The binder, an antibody Fv, covers two charge-rich helical stretches of a peptidase A2 domain-containing protein, along with neighbouring loops and strands. All structures and binding changes described here are computed, not measured.

Target sequence: MPSVTINSSDLEKEGPILEVQFLISSDLEKKYIEEKKAIPEPITVKSLIDTGASACVIKKEIPEALGLKPTGVTKINTPSSKDHECYHYFMRMLIPSHGLIYEGPFISAPLEGQEISSLIGRDVLKNGILIYIGYMNQFTFSLF

Starting design: VH: QITLKESGPTLVKPTQTLTLTCTFSGFADDFNLIIVSWIRQPPGKALEWLASILGKTQKSYNPSLKSRLTVTKDTSKNQVVLTMTNMDPVDTATYYCARIIYGVFQYWGQGTLVTVSS VL: DIQMTQSPSSLSTSVGDRVTITCRASQDISDYLAWYQQKPGKAPKLLIYDADILESGVASRFSGSGSGTDFTFTISSLQPEDVATYFCQQDFSTGWTFGQGTKLEIK

A model of the two together, with the target as the first chain:
């Protein structure tokens, strides 16, 4: 079980942030290899570990840059709109600090803050441990 | 409502270095996460891809021109800059910047004609 | 390097006619092909991607088909505003290459 403790300059303001890499799905990569098509390079962004998110979220620009089409859609109601569509993308997220890969659906949605491009939600966290040590500007994150 | 605009010199002498700037405006997308490309079209000829950049560090270049090309991105200004060294009259073309979505060029600038002559 | 060869190089036909333009890739590119329209003095406009998928906001008279090495672009009923040069682009391998174009005119 990889376990990493990370120091933040301002944990209260920034939250528990990891550097992650997004890649096309393993099945699509296999298809591209068989077709001898070029594999898009991984996209490196900052991801926020967010216990308030039920699922992993990304900015739509990430799958768009990887050349990915949506693999699903969910309709939600907001105070200002009915049947608002949120597209899903099946892809891989590599967490280099832990040497781990999560493959699964990611929901596209707008995210606040120019520096955060994805959220790690409870669909990932259910297989791990998060220790938030606010007093020390530190958190520990473990998966499996 | 997204707008791309190329700017730079329209006349360059042989052997000089061309510097072109593409400025993005009118969009809400994270500029650091979009792929911006430079493409040229000599008069009456096919389009030729030159370079692409994602973020500040993920760059690709047309192999036949790679030694002459440099692409950089300034996310604070929503700008991408192309530098092409040792210009020659055969490099006379309209130069476009464009944005790639799903592997295709969906948004294009108006283009700028660059003439290389003595 | 994947070469894209279009046929014909130019075509002159009447309003309302069916127009067909072909594009041949020098190797199998599956369905990773796009079609663009370019009017004089203007930037290209994407019409079709993945060989047969119409871009949002593009008129339904435009269509594409094919896979592998042979691709076809069709205008079902030519309109006056369709006078332009049309060209294909592969998105299969490193570097994007374009066909030389087909100039479409009205008689």
């Amino acid at each position: 079980m990889p376990s990493v403790t990370i120091n933040s300059s301002d944990l209260e303001k920034e939250g528990p942030i990891l550097e992650v890499q997004f890649l096309i799905s393993s099945d699509l990569e296999k298809k591209y290899i068989e077709e001898k098509k070029a594999i898009p390079e991984p996209i490196t962004v900052k991801s926020l570990i967010d216990t308030g998110a039920s699922a992993c979220v990304i900015k739509k620009e990430i799958p768009e840059a990887l050349g990915l089409k949506p693999t699903g859609v969910t309709k939600i109601n907001t105070p200002s709109s009915k049947d608002h569509e949120c597209y899903h993308y099946f892809m891989r997220m590599l967490i280099p600090s832990h040497g781990l890969i999560y493959e699964g659906p990611f929901i596209s949605a707008p995210l606040e803050g120019q520096e955060i491009s994805s959220l790690i939600g409870r669909d990932v966290l259910k297989n791990g441990i998060l220790i938030y040590i606010g007093y020390m500007n530190q958190f520990t994150f473990s998966l499996f | 409502q997204i707008t791309l605009k190329e700017s730079g010199p329209t006349l360059v002498k042989p052997t000089q270095t061309l510097t072109l700037t593409c400025t993005f405006s009118g969009f809400a997308d994270d500029f650091n996460l979009i792929i911006v490309s430079w493409i040229r079209q000599p008069p009456g000829k096919a389009l030729e891809w030159l370079a692409s950049i994602l973020g500040k560090t993920q760059k690709s270049y047309n192999p036949s021109l790679k030694s002459r090309l440099t692409v950089t991105k300034d996310t604070s200004k929503n700008q991408v800059v192309l530098t092409m060294t040792n210009m020659d009259p055969v490099d006379t073309a309209t130069y476009y910047c464009a944005r790639i979505i799903y592997g295709v060029f969906q948004y294009w600038g108006q283009g700028t004609l660059v003439t290389v002559s003595s | 390097d994947i070469q894209m060869t279009q046929s014909p190089s130019s075509l002159s036909t009447s309003v309302g006619d069916r127009v067909t333009i072909t594009c041949r890739a020098s190797q199998d590119i599956s369905d990773y092909l796009a079609w663009y329209q370019q009017k004089p003095g203007k930037a290209p406009k994407l019409l079709i991607y993945d060989a047969d998928i119409l871009e949002s906001g593009v008129a339904s008279r435009f269509s594409g088909s094919g896979s592998g090495t042979d691709f076809t672009f069709t205008i079902s009923s030519l309109q006056p505003e369709d006078v332009a040069t049309y060209f294909c682009q592969q998105d299969f391998s490193t570097g994007w290459t374009f066909g030389q174009g087909t100039k479409l005119e009205i008689k």

Heavy- and light-chain residues carry the prefixes H: and L:, and target residues have none. Numbering is sequential along each chain rather than following an antibody scheme.

## Trial 1: H:Ile101Arg/L:Tyr32Asp/L:Phe92Trp

H:Ile101Arg/L:Tyr32Asp/L:Phe92Trp is predicted to impair binding severely, so the start remains the running best. Originally, H:Ile101 rests against Glu64, L:Tyr32 hydrogen-bonds to Glu35, and both aromatic rings lie against Glu35 and Lys37. The mutant cannot be placed reliably on the target, and no single mutation can be blamed.

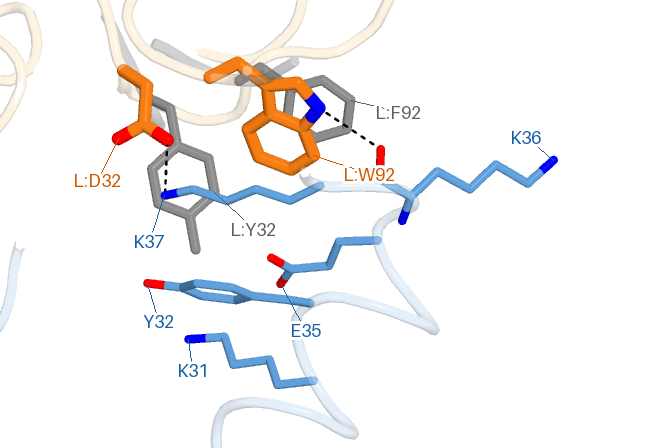
L:Phe92Trp and L:Tyr32Asp, with old side chains gray, new ones orange, and target Lys31, Tyr32, Glu35, Lys36 and Lys37 blue. The close-ups each come from a single predicted structure, whose polar contacts are dashed; some don't hold up in repeat predictions, and the text doesn't count them.

## Trial 2: H:Gly103Asn

H:Gly103Asn is expected to enhance affinity and is carried forward. Glycine makes no lasting contact, whereas asparagine grazes Lys37 and Gly67. A small polar side chain may fill a gap here or steady CDR-H3.

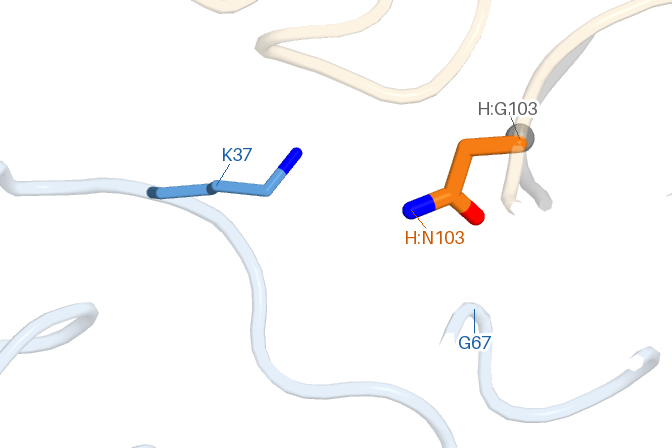
H:Gly103Asn with target Lys37 and Gly67.

## Trial 3: H:Asp29Ser/H:Asn103Asp

With H:Asp29Ser/H:Asn103Asp, predicted affinity is much lower, and both are dropped. Serine loses the salt bridge to Lys60 and the contact with Glu61, while H:Asp30 loses its backbone hydrogen bond to Glu61. H:Asp103 keeps asparagine's faint contacts. This points toward H:Asp29Ser, though the new charge may also matter.

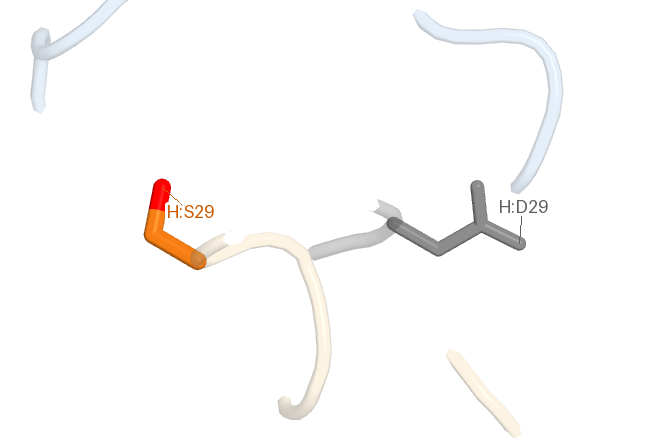
H:Asp29Ser, with the old binder overlaid on the new pose and no target residue near enough to draw.

## Trial 4: L:Thr94Lys

L:Thr94Lys is predicted to improve binding and joins the running best. Threonine has no stable partner, while lysine just reaches Glu41. No salt bridge forms, so the benefit may be a looser attraction between opposite charges.

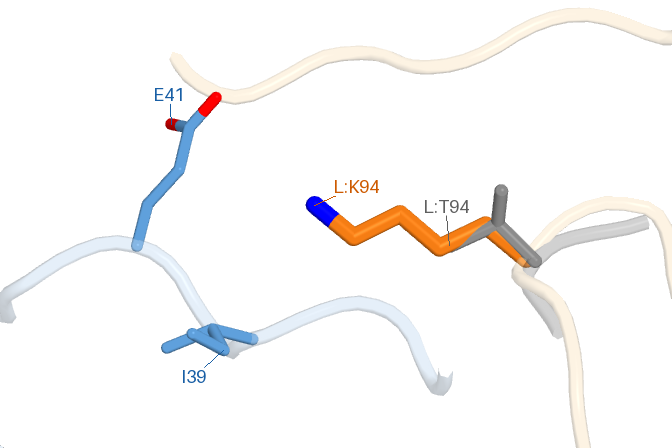
L:Thr94Lys with target Ile39 and Glu41.

## Trial 5: L:Asp31Glu

L:Asp31Glu leaves predicted binding essentially unchanged and is not kept. The longer side chain gains a salt bridge to Lys31 but also approaches Glu35, so attraction and repulsion may cancel. The backbone hydrogen bond of L:Phe92 shifts from Lys37 to Ala38.

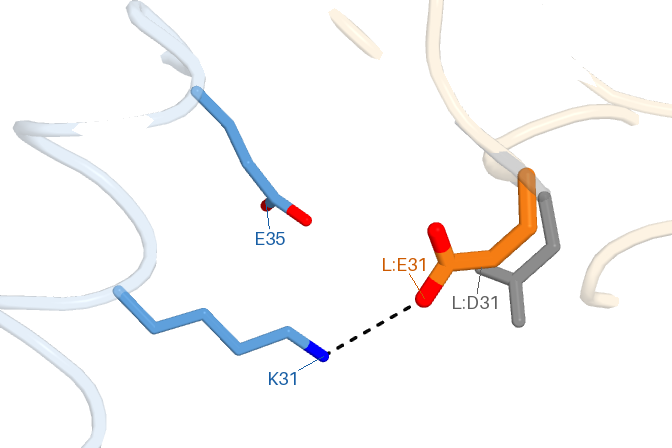
L:Asp31Glu with target Lys31 and Glu35.

## Trial 6: H:Ala28Asp

After H:Ala28Asp, predicted affinity is about the same, and the running best stands. Neither side chain engages the target consistently. A hydrogen bond gained elsewhere, from H:Gln58 to Glu41, brings no evident advantage.

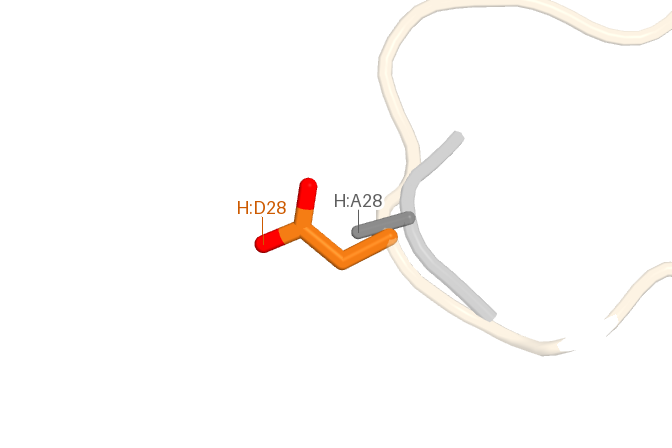
H:Ala28Asp, with no target residue near enough to draw.

## Trial 7: H:Asp29Lys/L:Tyr32Asp/L:Lys94Met

H:Asp29Lys/L:Tyr32Asp/L:Lys94Met greatly underperforms in silico and is discarded. Its placement on the target is uncertain, but the old contacts suggest repulsion: lysine replaces the acidic partner of Lys60, and aspartate replaces the ring beside Glu35. Methionine also removes the charge near Glu41. These effects cannot be separated.

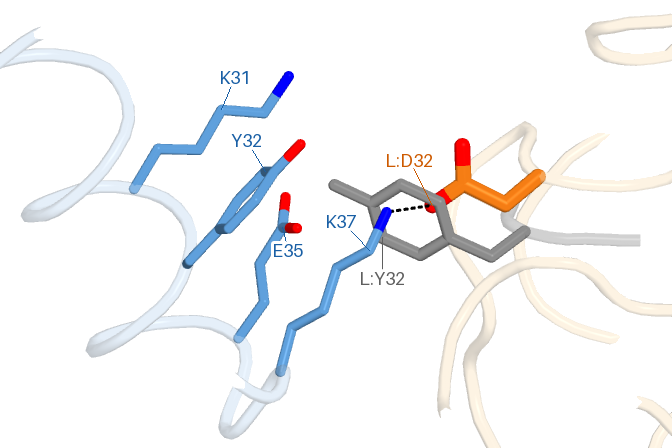
L:Tyr32Asp with target Lys31, Tyr32, Glu35 and Lys37.

## Trial 8: H:Arg99Leu

H:Arg99Leu is expected to reduce affinity sharply, so arginine stays. It forms a salt bridge with Glu64, whereas leucine finds no lasting partner. That bridge apparently outweighs any repulsion between the arginine and nearby Lys60.

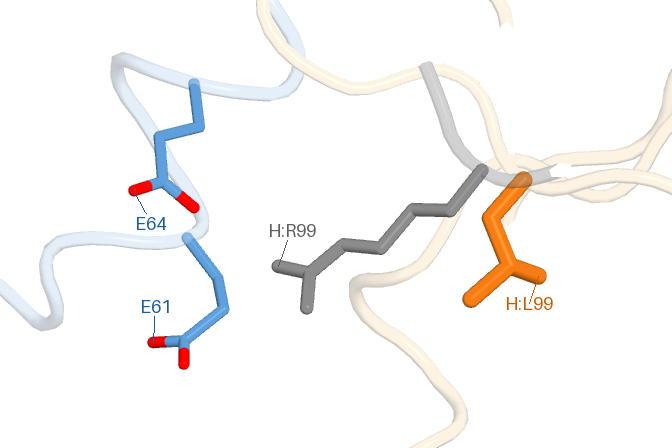
H:Arg99Leu with target Glu61 and Glu64.

## Trial 9: H:Ile100Val/H:Val104Glu

H:Ile100Val/H:Val104Glu outperforms the running best in silico, and both mutations are kept. Neither position holds a target contact before or after. Elsewhere, H:Gln58 gains a hydrogen bond to Glu41, the L:Phe92 backbone switches from Lys37 to Ala38, and L:Asp50 loses its salt bridge to Lys69. These shifts do not clearly explain the gain.

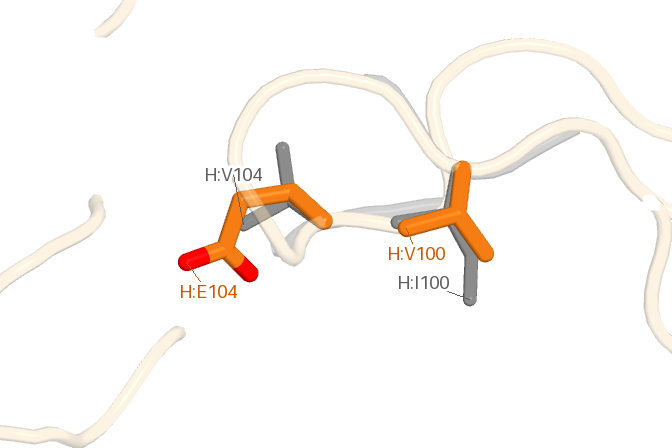
H:Ile100Val and H:Val104Glu, with no target residue near enough to draw.

## Trial 10: H:Ser60Thr/L:Asp31Glu/L:Gly95Tyr

With H:Ser60Thr/L:Asp31Glu/L:Gly95Tyr, predicted affinity is higher, and all three are carried forward. Only L:Glu31 engages the target, again pairing with Lys31 near Glu35, while H:Gln58 and L:Ser30 lose hydrogen bonds to Glu41 and Glu35, respectively. L:Asp31Glu alone is neutral in trial 5, so the source of the gain is unclear.

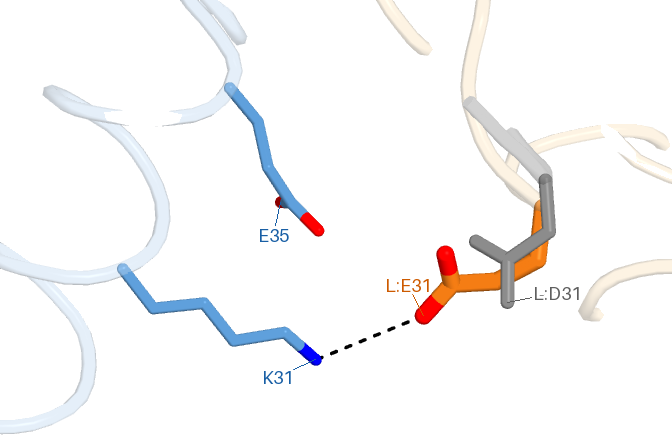
L:Asp31Glu with target Lys31 and Glu35.

## Trial 11: L:Lys94Leu

L:Lys94Leu is predicted to impair binding greatly and is dropped. Lysine now only brushes Ala38. Leucine sits more firmly against it, and L:Ser30 regains its bond to Glu35, so the contacts do not explain the loss. Lysine's charge may matter more than close packing, consistent with trial 4.

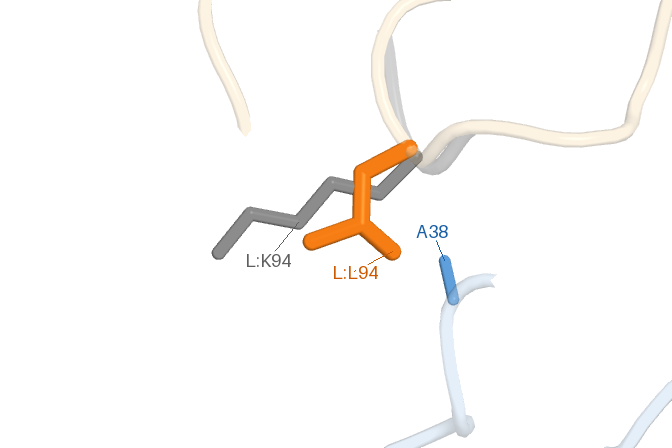
L:Lys94Leu with target Ala38.

## Trial 12: H:Arg99Gln/H:Glu104Trp/L:Phe92Tyr

For H:Arg99Gln/H:Glu104Trp/L:Phe92Tyr, predicted binding is reduced, and none is kept. H:Trp104 leans on Lys69, which also gains a salt bridge with L:Glu55, and L:Tyr92 hydrogen-bonds to the backbone of Glu35 and Lys36. Glutamine, however, gives up the bridge to Glu64. Trial 8 suggests that this loss could outweigh the additions.

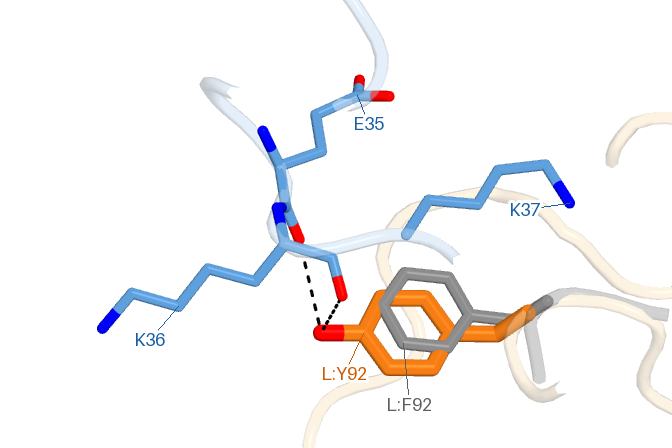
L:Phe92Tyr with target Glu35, Lys36 and Lys37.

## Trial 13: H:Ile35Ala/H:Ile101Val/L:Lys94Arg

H:Ile35Ala/H:Ile101Val/L:Lys94Arg is expected to reduce affinity, leaving the running best in place. Alanine loses isoleucine's contact with Ala65, while H:Val101 still meets Glu64 and L:Arg94 retains a positive charge and a slight contact with Ala38. Lost hydrophobic packing is a plausible cause, though it is not isolated.

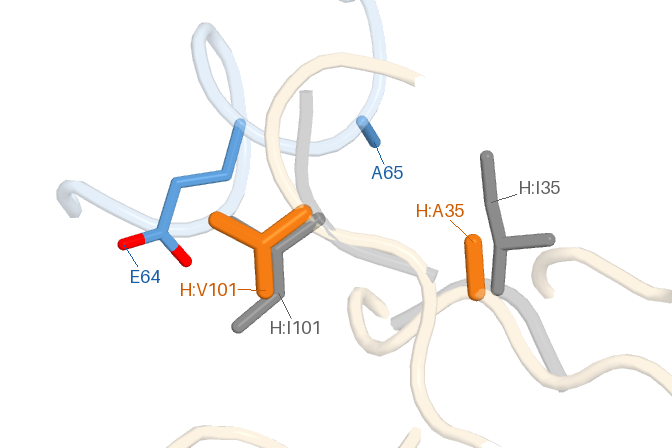
H:Ile101Val and H:Ile35Ala with target Glu64 and Ala65.

## Trial 14: L:Asp50Leu

With L:Asp50Leu, predicted binding is effectively unchanged, and aspartate stays. Its earlier salt bridge to Lys69 is by now only a glancing contact, so leucine probably sacrifices little by losing it. L:Ser30 regains its hydrogen bond to Glu35.

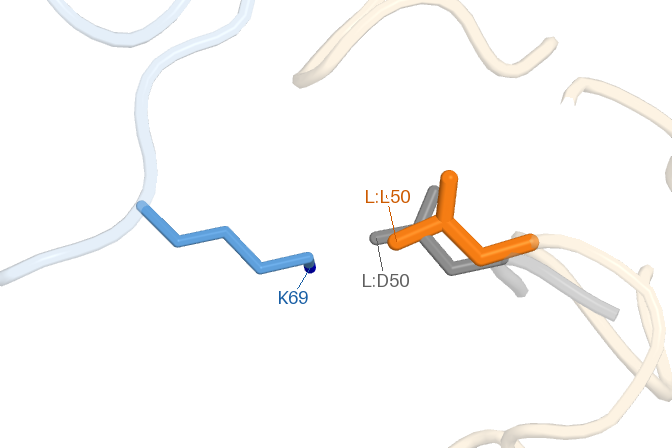
L:Asp50Leu with target Lys69.

## Trial 15: H:Ile101Val

H:Ile101Val alone performs about as well as the running best in silico and is not adopted. Both branched side chains rest against Glu64, so isoleucine's extra carbon seems dispensable. The loss in trial 13 therefore more likely involves the other two mutations.

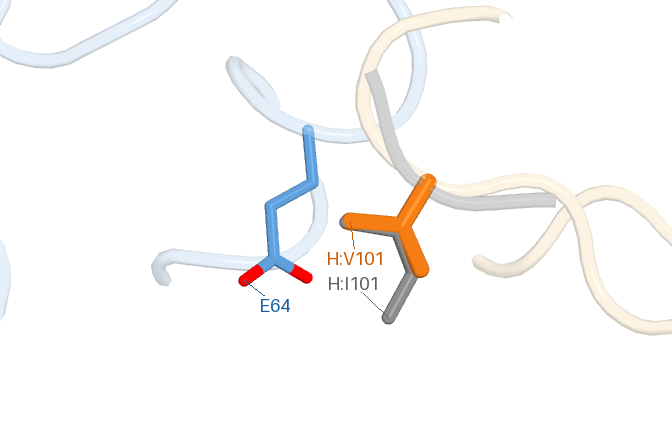
H:Ile101Val with target Glu64.

## Trial 16: H:Leu33Asn

After H:Leu33Asn, predicted affinity is far lower, so leucine is retained. It nestles against Lys59, Glu61 and Ile62. Asparagine keeps only Ile62 of these and adds a hydrogen bond to Ser117, while H:Ile34 comes into contact with Glu61. These additions apparently cannot replace leucine's nonpolar fit.

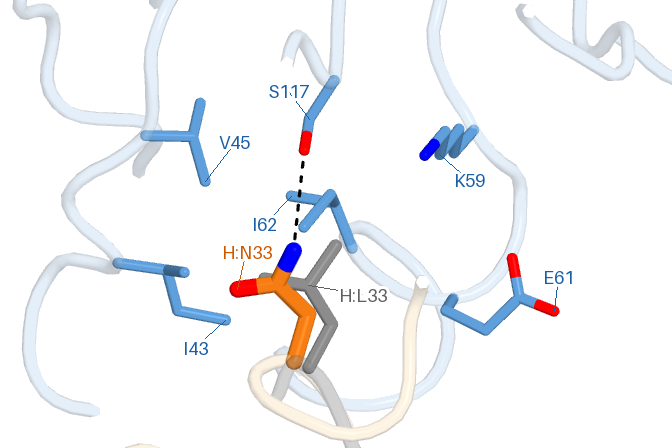
H:Leu33Asn with target Ile43, Val45, Lys59, Glu61, Ile62 and Ser117.

## Trial 17: H:Ile35Thr/H:Val100Ile

H:Ile35Thr/H:Val100Ile underperforms in silico and is set aside. The smaller, more polar threonine keeps only marginal contact with Ala65, echoing trial 13. H:Val100Ile changes no target contact but reverses part of trial 9, so either mutation could contribute.

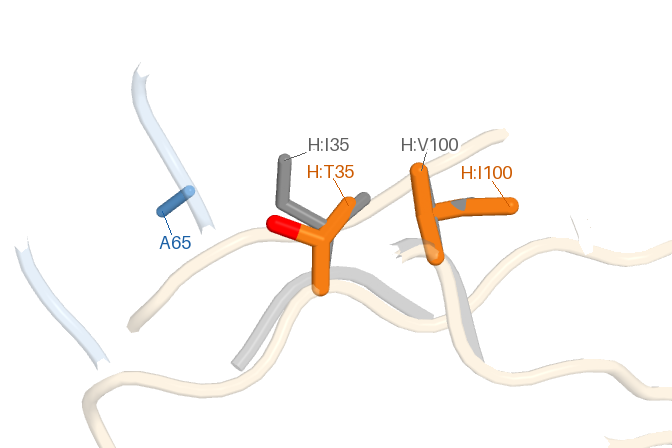
H:Ile35Thr and H:Val100Ile with target Ala65.

## The overall best design

The design from trial 10 ranks highest, with predicted affinity far above that of the start. It carries H:Ser60Thr/H:Ile100Val/H:Gly103Asn/H:Val104Glu and L:Asp31Glu/L:Thr94Lys/L:Gly95Tyr, and its interface is modelled with confidence.

Final design: VH: QITLKESGPTLVKPTQTLTLTCTFSGFADDFNLIIVSWIRQPPGKALEWLASILGKTQKTYNPSLKSRLTVTKDTSKNQVVLTMTNMDPVDTATYYCARVIYNEFQYWGQGTLVTVSS VL: DIQMTQSPSSLSTSVGDRVTITCRASQDISEYLAWYQQKPGKAPKLLIYDADILESGVASRFSGSGSGTDFTFTISSLQPEDVATYFCQQDFSKYWTFGQGTKLEIK

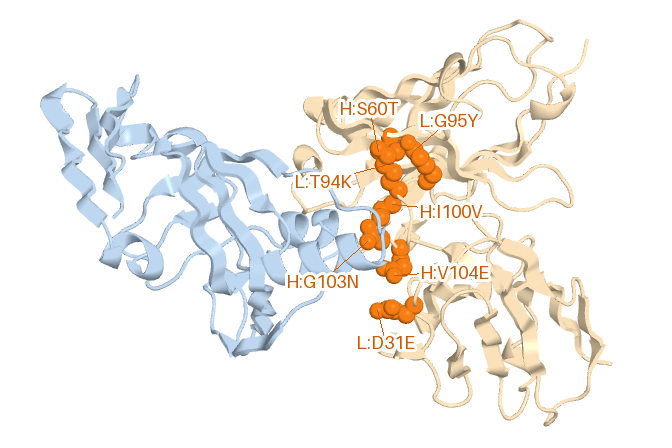
The final complex, with the target pale blue, the binder pale orange and side chains that differ from the start as orange spheres.

## What this target wants from a binder

The predictions most clearly favor arginine at H:99 to pair with Glu64, hydrophobic leucine at H:33 against Lys59, Glu61 and Ile62, and lysine at L:94 near Ala38 and Glu41. Single mutations also support asparagine over glycine at H:103, and either isoleucine or valine at H:101.

Combined mutations suggest, less firmly, an acid at H:29 facing Lys60, a bulky aliphatic residue at H:35 over Ala65, and tyrosine at L:32 beside Glu35 and Lys37. The modelled interface also rests on L:Phe92 along Glu35 to Lys37, and on two residues never varied: H:Asp30, paired with Lys59, and H:Tyr102, which lies across Glu64 and the following loop.

The predictions argue against removing the charges at H:29, H:99 and L:94, making the hydrophobic contacts small or polar, and placing an acid at L:32. Extra hydrogen bonds or packing elsewhere do not reliably offset such losses.